# Fitting an antibody to a copper chaperone

How can an antibody cover a greasy patch while satisfying the acidic side chains and backbone groups around it? This site on a Paenibacillus copper chaperone poses that problem: a helix presents hydrophobic residues among glutamates, beside a loop and neighbouring strands.

Target: MNDIKVSVGNLCACKEAAIRNAFAGRGALAAINVQEGMIYISYDSRLIYFVEMLEMIEEQGCSVKKLIK

Starting antibody Fv: VH: EVQLVESGGGVVQPGRSLRLSCAASGFPKGFAAMHWVRQAPGKGLEWVAVILSSGSLKYYADSVKGRFTISRDNSKSTLYLQMNNLRAEDTAVYYCARGGTRRTGGRYQSSDAVFYWGQGTLVTVSS VL: QSVLTQPPSVSAAPGQKVTISCSGSSSNIGYDPVSWYQQLPGTAPKLLIYDDTKRPSGIPDRFSGSKSGTSATLGITGLQTGDEADYYCGTVDIDVLGYVFGGGTKLTVL

The predicted pose of the binder on its target:
Amino acid sequence: MNDIKVSVGNLCACKEAAIRNAFAGRGALAAINVQEGMIYISYDSRLIYFVEMLEMIEEQGCSVKKLIK
Amino acid sequence: EVQLVESGGGVVQPGRSLRLSCAASGFPKGFAAMHWVRQAPGKGLEWVAVILSSGSLKYYADSVKGRFTISRDNSKSTLYLQMNNLRAEDTAVYYCARGGTRRTGGRYQSSDAVFYWGQGTLVTVSS
Amino acid sequence: QSVLTQPPSVSAAPGQKVTISCSGSSSNIGYDPVSWYQQLPGTAPKLLIYDDTKRPSGIPDRFSGSKSGTSATLGITGLQTGDEADYYCGTVDIDVLGYVFGGGTKLTVL
Repeated sequence: MNDIKVSVGNLCACKEAAIRNAFAGRGALAAINVQEGMIYISYDSRLIYFVEMLEMIEEQGCSVKKLIK
Repeated sequence: EVQLVESGGGVVQPGRSLRLSCAASGFPKGFAAMHWVRQAPGKGLEWVAVILSSGSLKYYADSVKGRFTISRDNSKSTLYLQMNNLRAEDTAVYYCARGGTRRTGGRYQSSDAVFYWGQGTLVTVSS
Repeated sequence: QSVLTQPPSVSAAPGQKVTISCSGSSSNIGYDPVSWYQQLPGTAPKLLIYDDTKRPSGIPDRFSGSKSGTSATLGITGLQTGDEADYYCGTVDIDVLGYVFGGGTKLTVL
């Protein structure tokens, strides 16, 4: 299991459940903090690729600003 | 059969521009991340840039940031590299490369690995 | 300097085994699955190993991959003269926000 913190633009409470559910469908846990503009992800690299996570965030209408280990 | 075919290489003077193209054909349904990778004569592989499957997320090696632009036209299955302000150290064979996909839960997903490589196009930057 | 460190060369006789190491960090090998690429003289690279240990179709099982911590290893058994090539490890690096390759290892079969 790997952890990553993602700084994200265009994040709102309206997107929180959709983001959480998209990652849960891939066996990942996403904790969203709208006030910080941050998504905290715990994932298994056997179940989801790094590039897939970035594309999933973008599909929800957000933009990836920065990745923090 | 899957193919990646690069074009647009050649000899140019320093400071000039060149645009590389890569035509992709025969790949399974779904788009994947696409890369440019270069190899200077007698040297190892150097990753240049990636564009993710939608075309909206792009990342570059520090050596080319601000000079090179990666782009894609998914309707034409074509990848591009616009190379501006070329320098002698940009001399290399430029490979078009494509990530793989895997099927997960009935969906195709982009992979991090580089599965497919073209044969390359030579760019020489010389006075 | 490559972010991923490989020995510049290795050699062994036909029929023997070699390993090629790839040392990285928590931002790359310790974070993302590792791939290995073979480049025969005068040709484009070809994928040998992906997802640390998996072989694509057409790659014989005498090629193997493994990972421990921030290091990865390519193993080749039953060496053949046709295995003479340059070998590169590669993976995503989250500090680069992109892909990185090792410096490459030239394999000579004596």

H: and L: mark the antibody's heavy and light chains, each numbered sequentially; unprefixed residues belong to the target. Each step makes replacements in the incumbent, the best design so far, and is compared with it. All structures and binding changes are computed, not measured.

## Step 1

Problem: H:Ser53 hydrogen-bonds to Glu55, H:Arg102 salt-bridges Glu52, and L:Ile94 contacts Phe50 and Lys69. Does H:S53G/H:R102Y/L:I94A bind better or worse?

Solution: Worse, the model predicts, with no reliable pose. Removing polar partners and hydrophobic bulk together could each contribute.

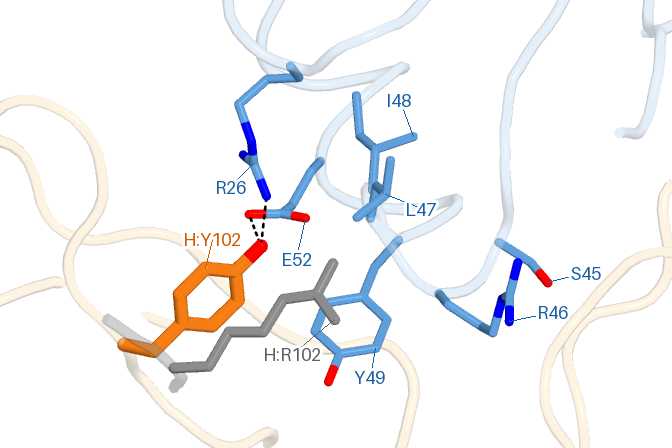
H:R102Y near Tyr49 and Glu52, with old side chains gray, new ones orange and target residues blue in all close-ups. These views use one predicted model apiece and draw its polar contacts as dashes; the description keeps to bonds found in a majority of the models.

## Step 2

Problem: H:Arg107 grazes Glu59, while L:Tyr31 touches Asn2, Asp3 and Lys69. Is H:R107Q/L:Y31H likely to reinforce the interaction?

Solution: No, it is predicted to stay about the same. L:His31 trades Lys69 for a hydrogen bond to Tyr43, perhaps an even exchange; H:Gln107 makes no lasting contact.

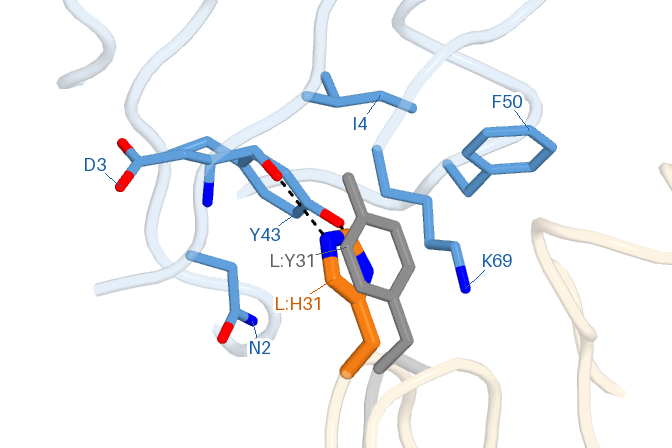
L:Y31H near Asn2, Asp3 and Tyr43.

## Step 3

Problem: H:Ser111 rests against Tyr49, and L:Ser26 hydrogen-bonds to Lys69. Is H:S111Y/L:S26Y beneficial?

Solution: No, it is predicted to be detrimental, and the pose becomes uncertain. Tyrosine may be too large for either serine's place.

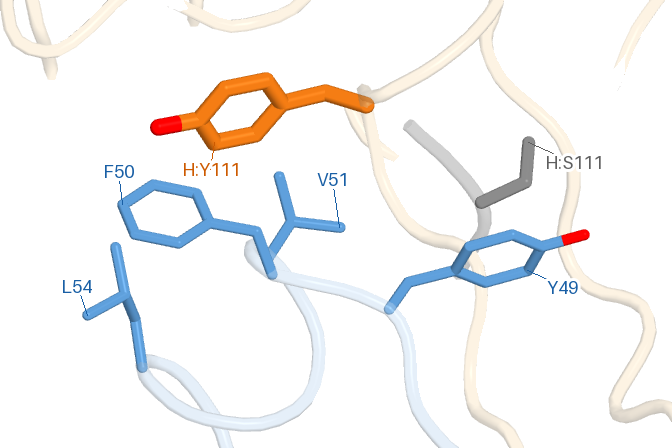
H:S111Y near Tyr49 and Phe50, overlaid on the incumbent's pose.

## Step 4

Problem: With the same serines facing Tyr49 and Lys69, does binding go down after H:S111Y/L:S26E?

Solution: Yes, predicted binding drops sharply, again without a dependable pose. Glutamate could in principle pair with Lys69, but it fares worse here than tyrosine, for reasons the contacts cannot show.

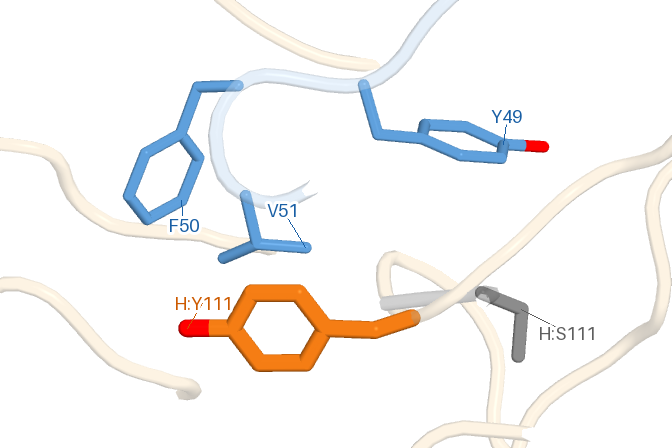
H:S111Y near Tyr49, Phe50 and Val51.

## Step 5

Problem: H:Ser111 touches Tyr49; L:Tyr31 touches Asn2, Asp3 and Lys69. How does H:S111H/L:Y31M change predicted affinity?

Solution: It rises greatly, and this variant becomes the incumbent. H:His111 adds a hydrogen bond to Tyr49, as does H:Arg102, while the L:Met31 backbone bonds to Asn2 and Tyr43. Histidine may fit where tyrosine is too long, though the two replacements share the credit.

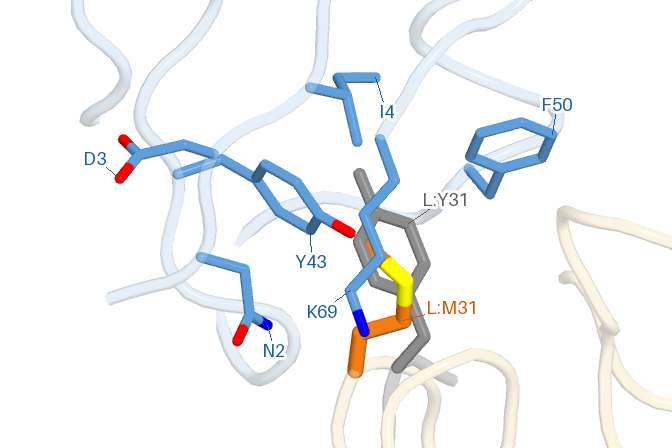
L:Y31M near Asn2, Ile4 and Tyr43.

## Step 6

Problem: H:Leu52 lies against Val51, Leu54 and Glu55, and L:Asp32 skims Ser45 and Phe50. Which way does H:L52F/L:D32V move binding?

Solution: Steeply downward, by prediction. H:Phe52 keeps leucine's partners, but L:Val32 loses steady contact and H:Arg102 loses its Tyr49 hydrogen bond. The aspartate may help shape its loop; the contacts leave so large a fall unexplained.

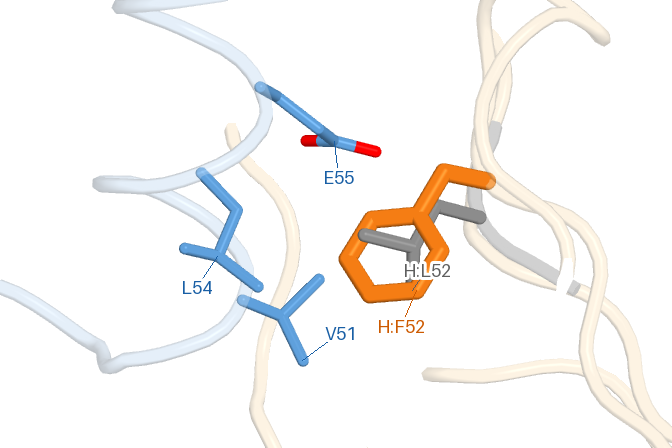
H:L52F near Val51, Leu54 and Glu55.

## Step 7

Problem: H:Leu57 covers Leu54, Glu58 and Val64, while L:Ser26 and L:Ser27 brush Lys69. Is H:L57F/L:S26T/L:S27A a better or worse binder?

Solution: Predicted binding is worse. H:Phe57 loses Leu54, and the light-chain positions stay marginal. A flat ring may follow this surface less closely than branched leucine.

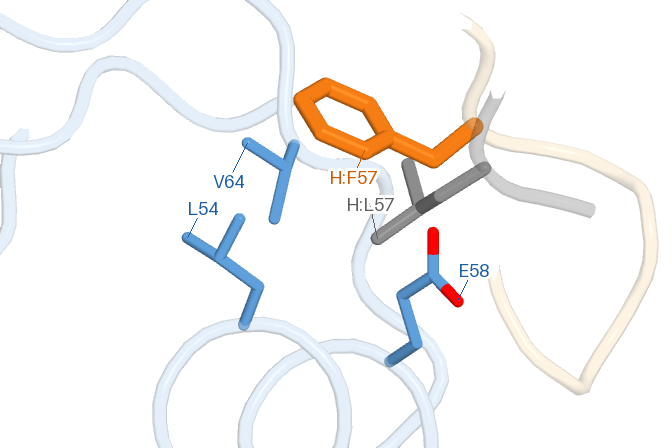
H:L57F near Leu54, Glu58 and Val64.

## Step 8

Problem: H:Leu52 contacts Val51, Leu54 and Glu55; L:Ser26 and L:Gly30 graze Lys69 and Asn2 respectively. Is H:L52D/L:S26A/L:G30S likely to strengthen the interaction?

Solution: No, it is predicted to undermine it severely. H:Asp52 abandons Val51 and Leu54 and sits beside Glu55. Lost hydrophobic cover and charge repulsion probably outweigh L:Ala26's contact with Lys69.

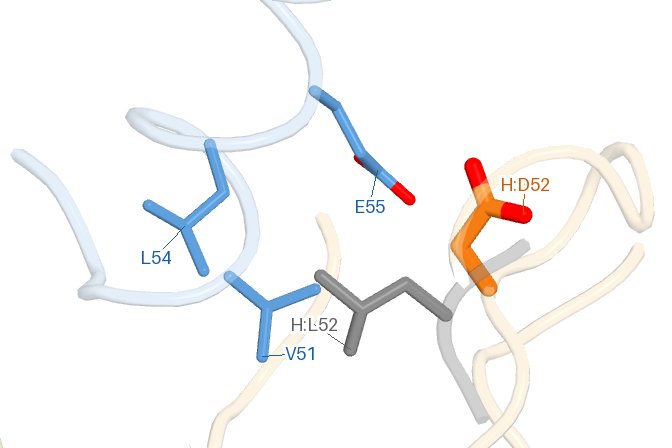
H:L52D near Val51, Leu54 and Glu55.

## Step 9

Problem: H:Leu57 covers Leu54, H:Ser110 hydrogen-bonds to Glu55, and H:Asp112 bonds to the backbone of Phe50 and Val51. Does H:L57F/H:S110T/H:D112N benefit engagement?

Solution: No, it is highly detrimental in the model, which finds no trustworthy pose. Aspartate suits the exposed backbone NH groups at a helix start, so neutralising it is one plausible cause.

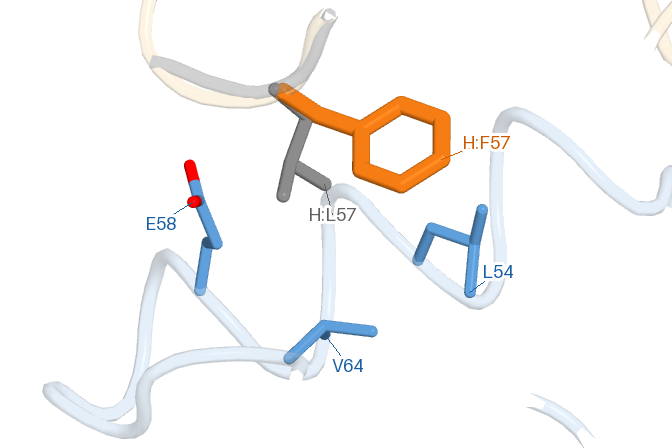
H:L57F near Leu54, Glu58 and Val64, overlaid on the incumbent's pose.

## Step 10

Problem: H:Asp112 holds that backbone, L:Val92 touches Phe50, and L:Ile94 contacts Ile4, Phe50 and Leu67. Does binding fall after H:D112E/L:V92T/L:I94F?

Solution: Yes, predicted binding falls. Both light-chain positions keep their partners, but H:Glu112 loses the backbone hydrogen bonds. Side-chain length seems to matter even when charge is preserved.

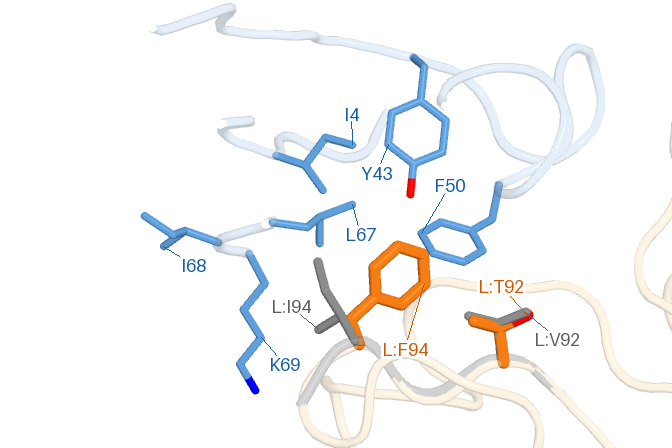
L:I94F/L:V92T near Ile4, Phe50 and Leu67.

## Step 11

Problem: H:Ser110 touches Val51 and hydrogen-bonds to Glu55; L:Ser26 brushes Lys69. What does H:S110D/L:S26G do to predicted affinity?

Solution: It holds roughly steady. H:Asp110 keeps Val51 but brings negative charge near Glu55. New L:Met31 packing against Ile4, Phe50 and Lys69 may offset that cost.

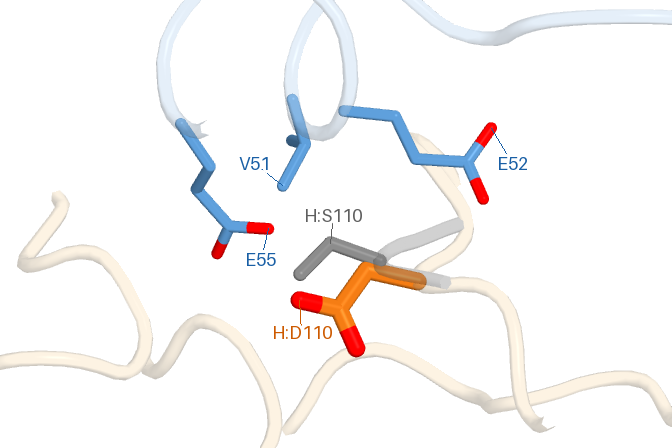
H:S110D near Val51, Glu52 and Glu55.

## Step 12

Problem: H:Arg102 and H:His111 both hydrogen-bond to Tyr49, and the arginine also bonds to the Leu47 backbone. In which direction does H:R102I/H:H111Y shift binding?

Solution: Far downward in the prediction, with no settled pose. Isoleucine's side chain cannot hydrogen-bond, and tyrosine may again crowd H:111.

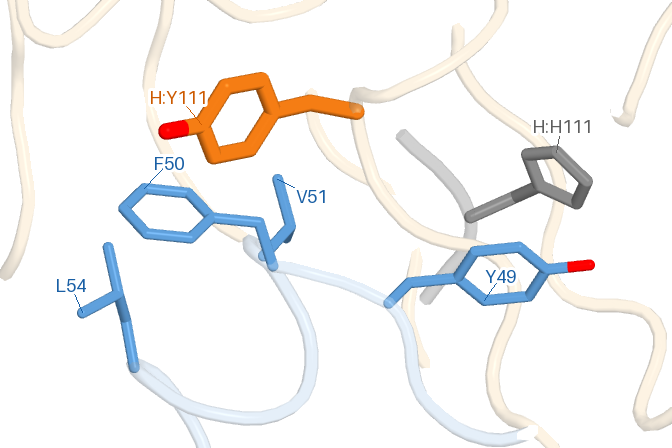
H:H111Y near Tyr49 and Phe50, overlaid on the incumbent's pose.

## Step 13

Problem: H:Ala33 grazes Val51, and H:Asp112 bonds to the Phe50 and Val51 backbone. Does H:A33Q/H:D112S bind better or worse?

Solution: Much worse, as modelled. H:Gln33 leans on Val51, but H:Ser112 hardly reaches the target. A new bond from L:Asp32 to the Phe50 backbone apparently cannot compensate.

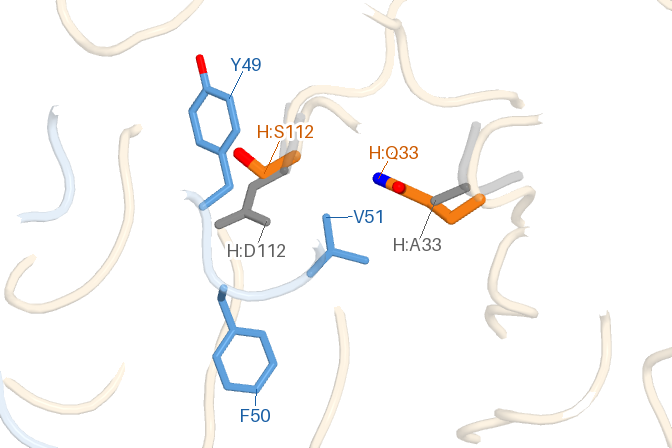
H:D112S/H:A33Q near Tyr49, Phe50 and Val51.

## Step 14

Problem: H:Leu52 contacts Val51, Leu54 and Glu55, L:Gly30 skims Asn2, and L:Ile94 contacts Ile4, Phe50 and Leu67. Is H:L52F/L:G30R/L:I94Y likely to reinforce the interaction?

Solution: Yes, the model expects so, and this becomes the incumbent. H:Phe52 additionally reaches Phe50, and the L:Arg30 backbone bonds to Asn2. L:Tyr94 adds Lys69 packing and a Tyr43 hydrogen bond, suggesting that a polar-tipped ring suits this spot. H:L52F also appears in step 6, so its own contribution remains uncertain.

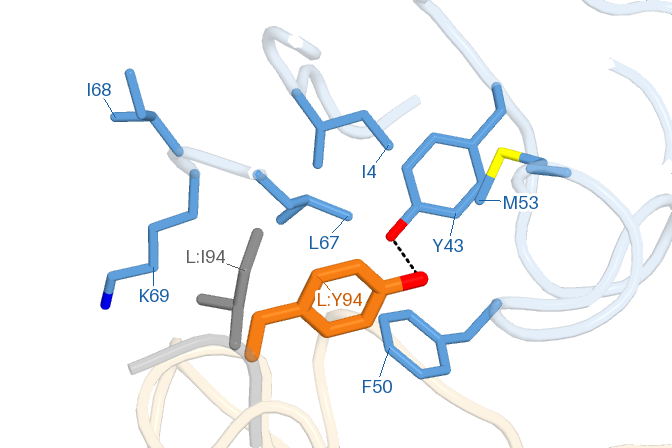
L:I94Y near Ile4, Tyr43, Phe50 and Leu67.

## Step 15

Problem: H:Ser53 hydrogen-bonds to Glu55, and H:Ser110 touches Val51. Is H:S53R/H:S110H beneficial?

Solution: No, it is computed to be detrimental. H:Arg53 salt-bridges Glu55 and Glu59, while H:His110 bonds to Glu52 and Glu55. These exposed pairings may not repay the loss of H:Ser53's hydrogen bonds and H:Ser110's Val51 contact.

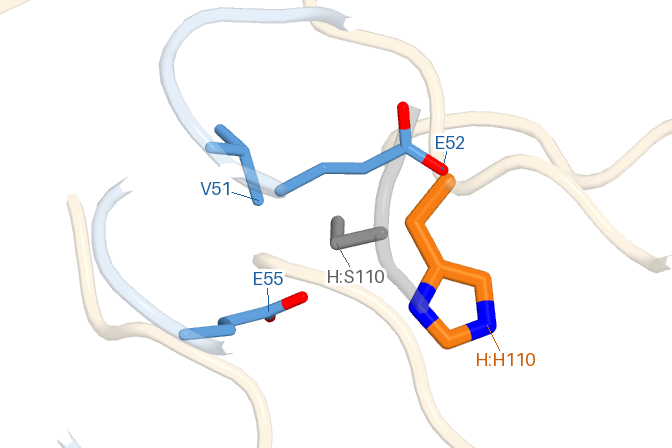
H:S110H near Val51, Glu52 and Glu55.

## Step 16

Problem: H:Ser53 bonds to Glu55, H:Leu57 covers Leu54, Glu58 and Val64, and L:Val92 touches Phe50. Does binding decline after H:S53R/H:L57Q/L:V92I?

Solution: Yes, predicted binding declines. H:Arg53 forms the same salt bridges, and L:Ile92 keeps Phe50. H:Gln57 bonds to the Leu54 backbone but gives up packing against Leu54 and Val64, probably a poor trade.

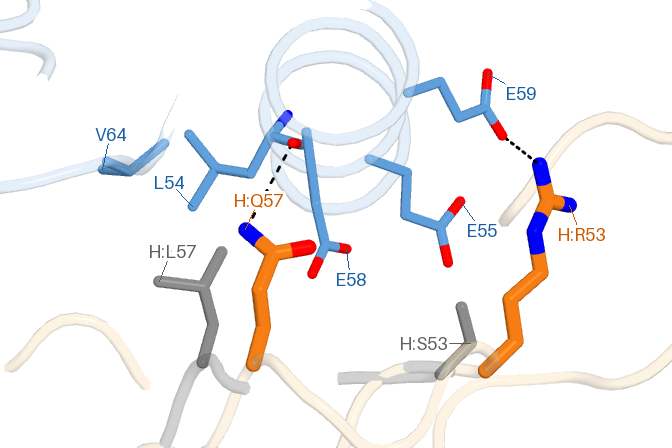
H:L57Q/H:S53R near Leu54, Glu55, Glu58 and Glu59.

## Step 17

Problem: H:Ser110 touches Val51, while L:Tyr94 bonds to Tyr43 and contacts Ile4, Phe50, Leu67 and Lys69. How does predicted affinity respond to H:S110H/L:Y94E?

Solution: It falls steeply, and no pose is convincing. Glutamate probably suits this largely hydrophobic patch poorly, although H:His110 may contribute.

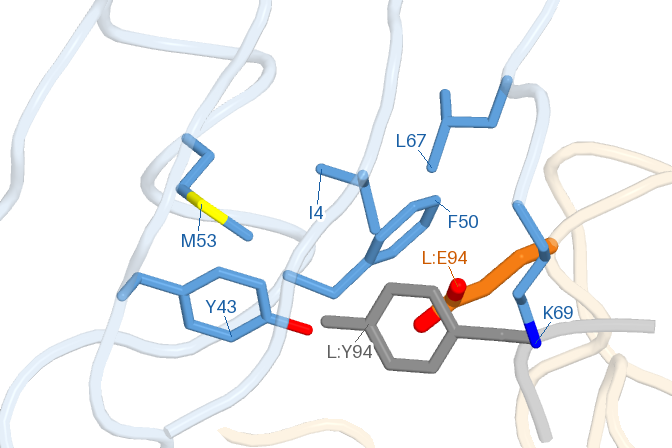
L:Y94E near Ile4, Phe50, Leu67 and Lys69.

## Step 18

Problem: H:Ser110 touches Val51, and L:Asp95 lies against Lys69. Which way does H:S110H/L:D95L move binding?

Solution: Sharply downward, the model predicts, without a reliable pose. Leucine removes a negative charge beside Lys69, but its effect cannot be separated from the histidine's.

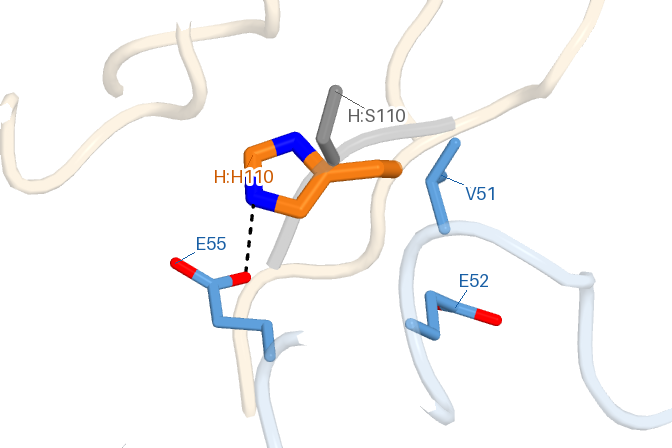
H:S110H near Val51, Glu52 and Glu55.

## What the target wants

The best design comes from step 14 and carries H:L52F/H:S111H/L:G30R/L:Y31M/L:I94Y. It is predicted to bind far better than the start, with a confidently modelled interface.

Final design: VH: EVQLVESGGGVVQPGRSLRLSCAASGFPKGFAAMHWVRQAPGKGLEWVAVIFSSGSLKYYADSVKGRFTISRDNSKSTLYLQMNNLRAEDTAVYYCARGGTRRTGGRYQSHDAVFYWGQGTLVTVSS VL: QSVLTQPPSVSAAPGQKVTISCSGSSSNIRMDPVSWYQQLPGTAPKLLIYDDTKRPSGIPDRFSGSKSGTSATLGITGLQTGDEADYYCGTVDYDVLGYVFGGGTKLTVL

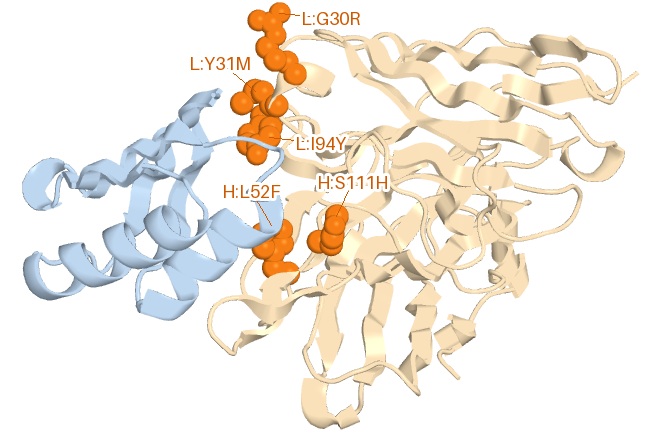
The final complex, with the target pale blue, the antibody pale orange and side chains that differ from the start as orange spheres.

Because replacements always come in groups, individual preferences are inferences. The predictions favor hydrophobic cover for the helix: phenylalanine or leucine at H:52 over Val51 and Leu54, and leucine at H:57. On the light chain they favor L:Tyr94 between Phe50, Leu67 and Tyr43, accompanied by L:Arg30 and L:Met31, whose backbones make hydrogen bonds.

The polar contacts appear to need precise reach: H:Asp112 at the Phe50 and Val51 backbone, H:His111 and H:Arg102 beside Tyr49, and serines at H:53, H:54 and H:56 facing Glu55 and Glu58. The predictions argue against replacing H:Asp112, placing tyrosine at H:111 or histidine at H:110, putting acids at H:52 or L:94, and trading close-fitting contacts for exposed salt bridges.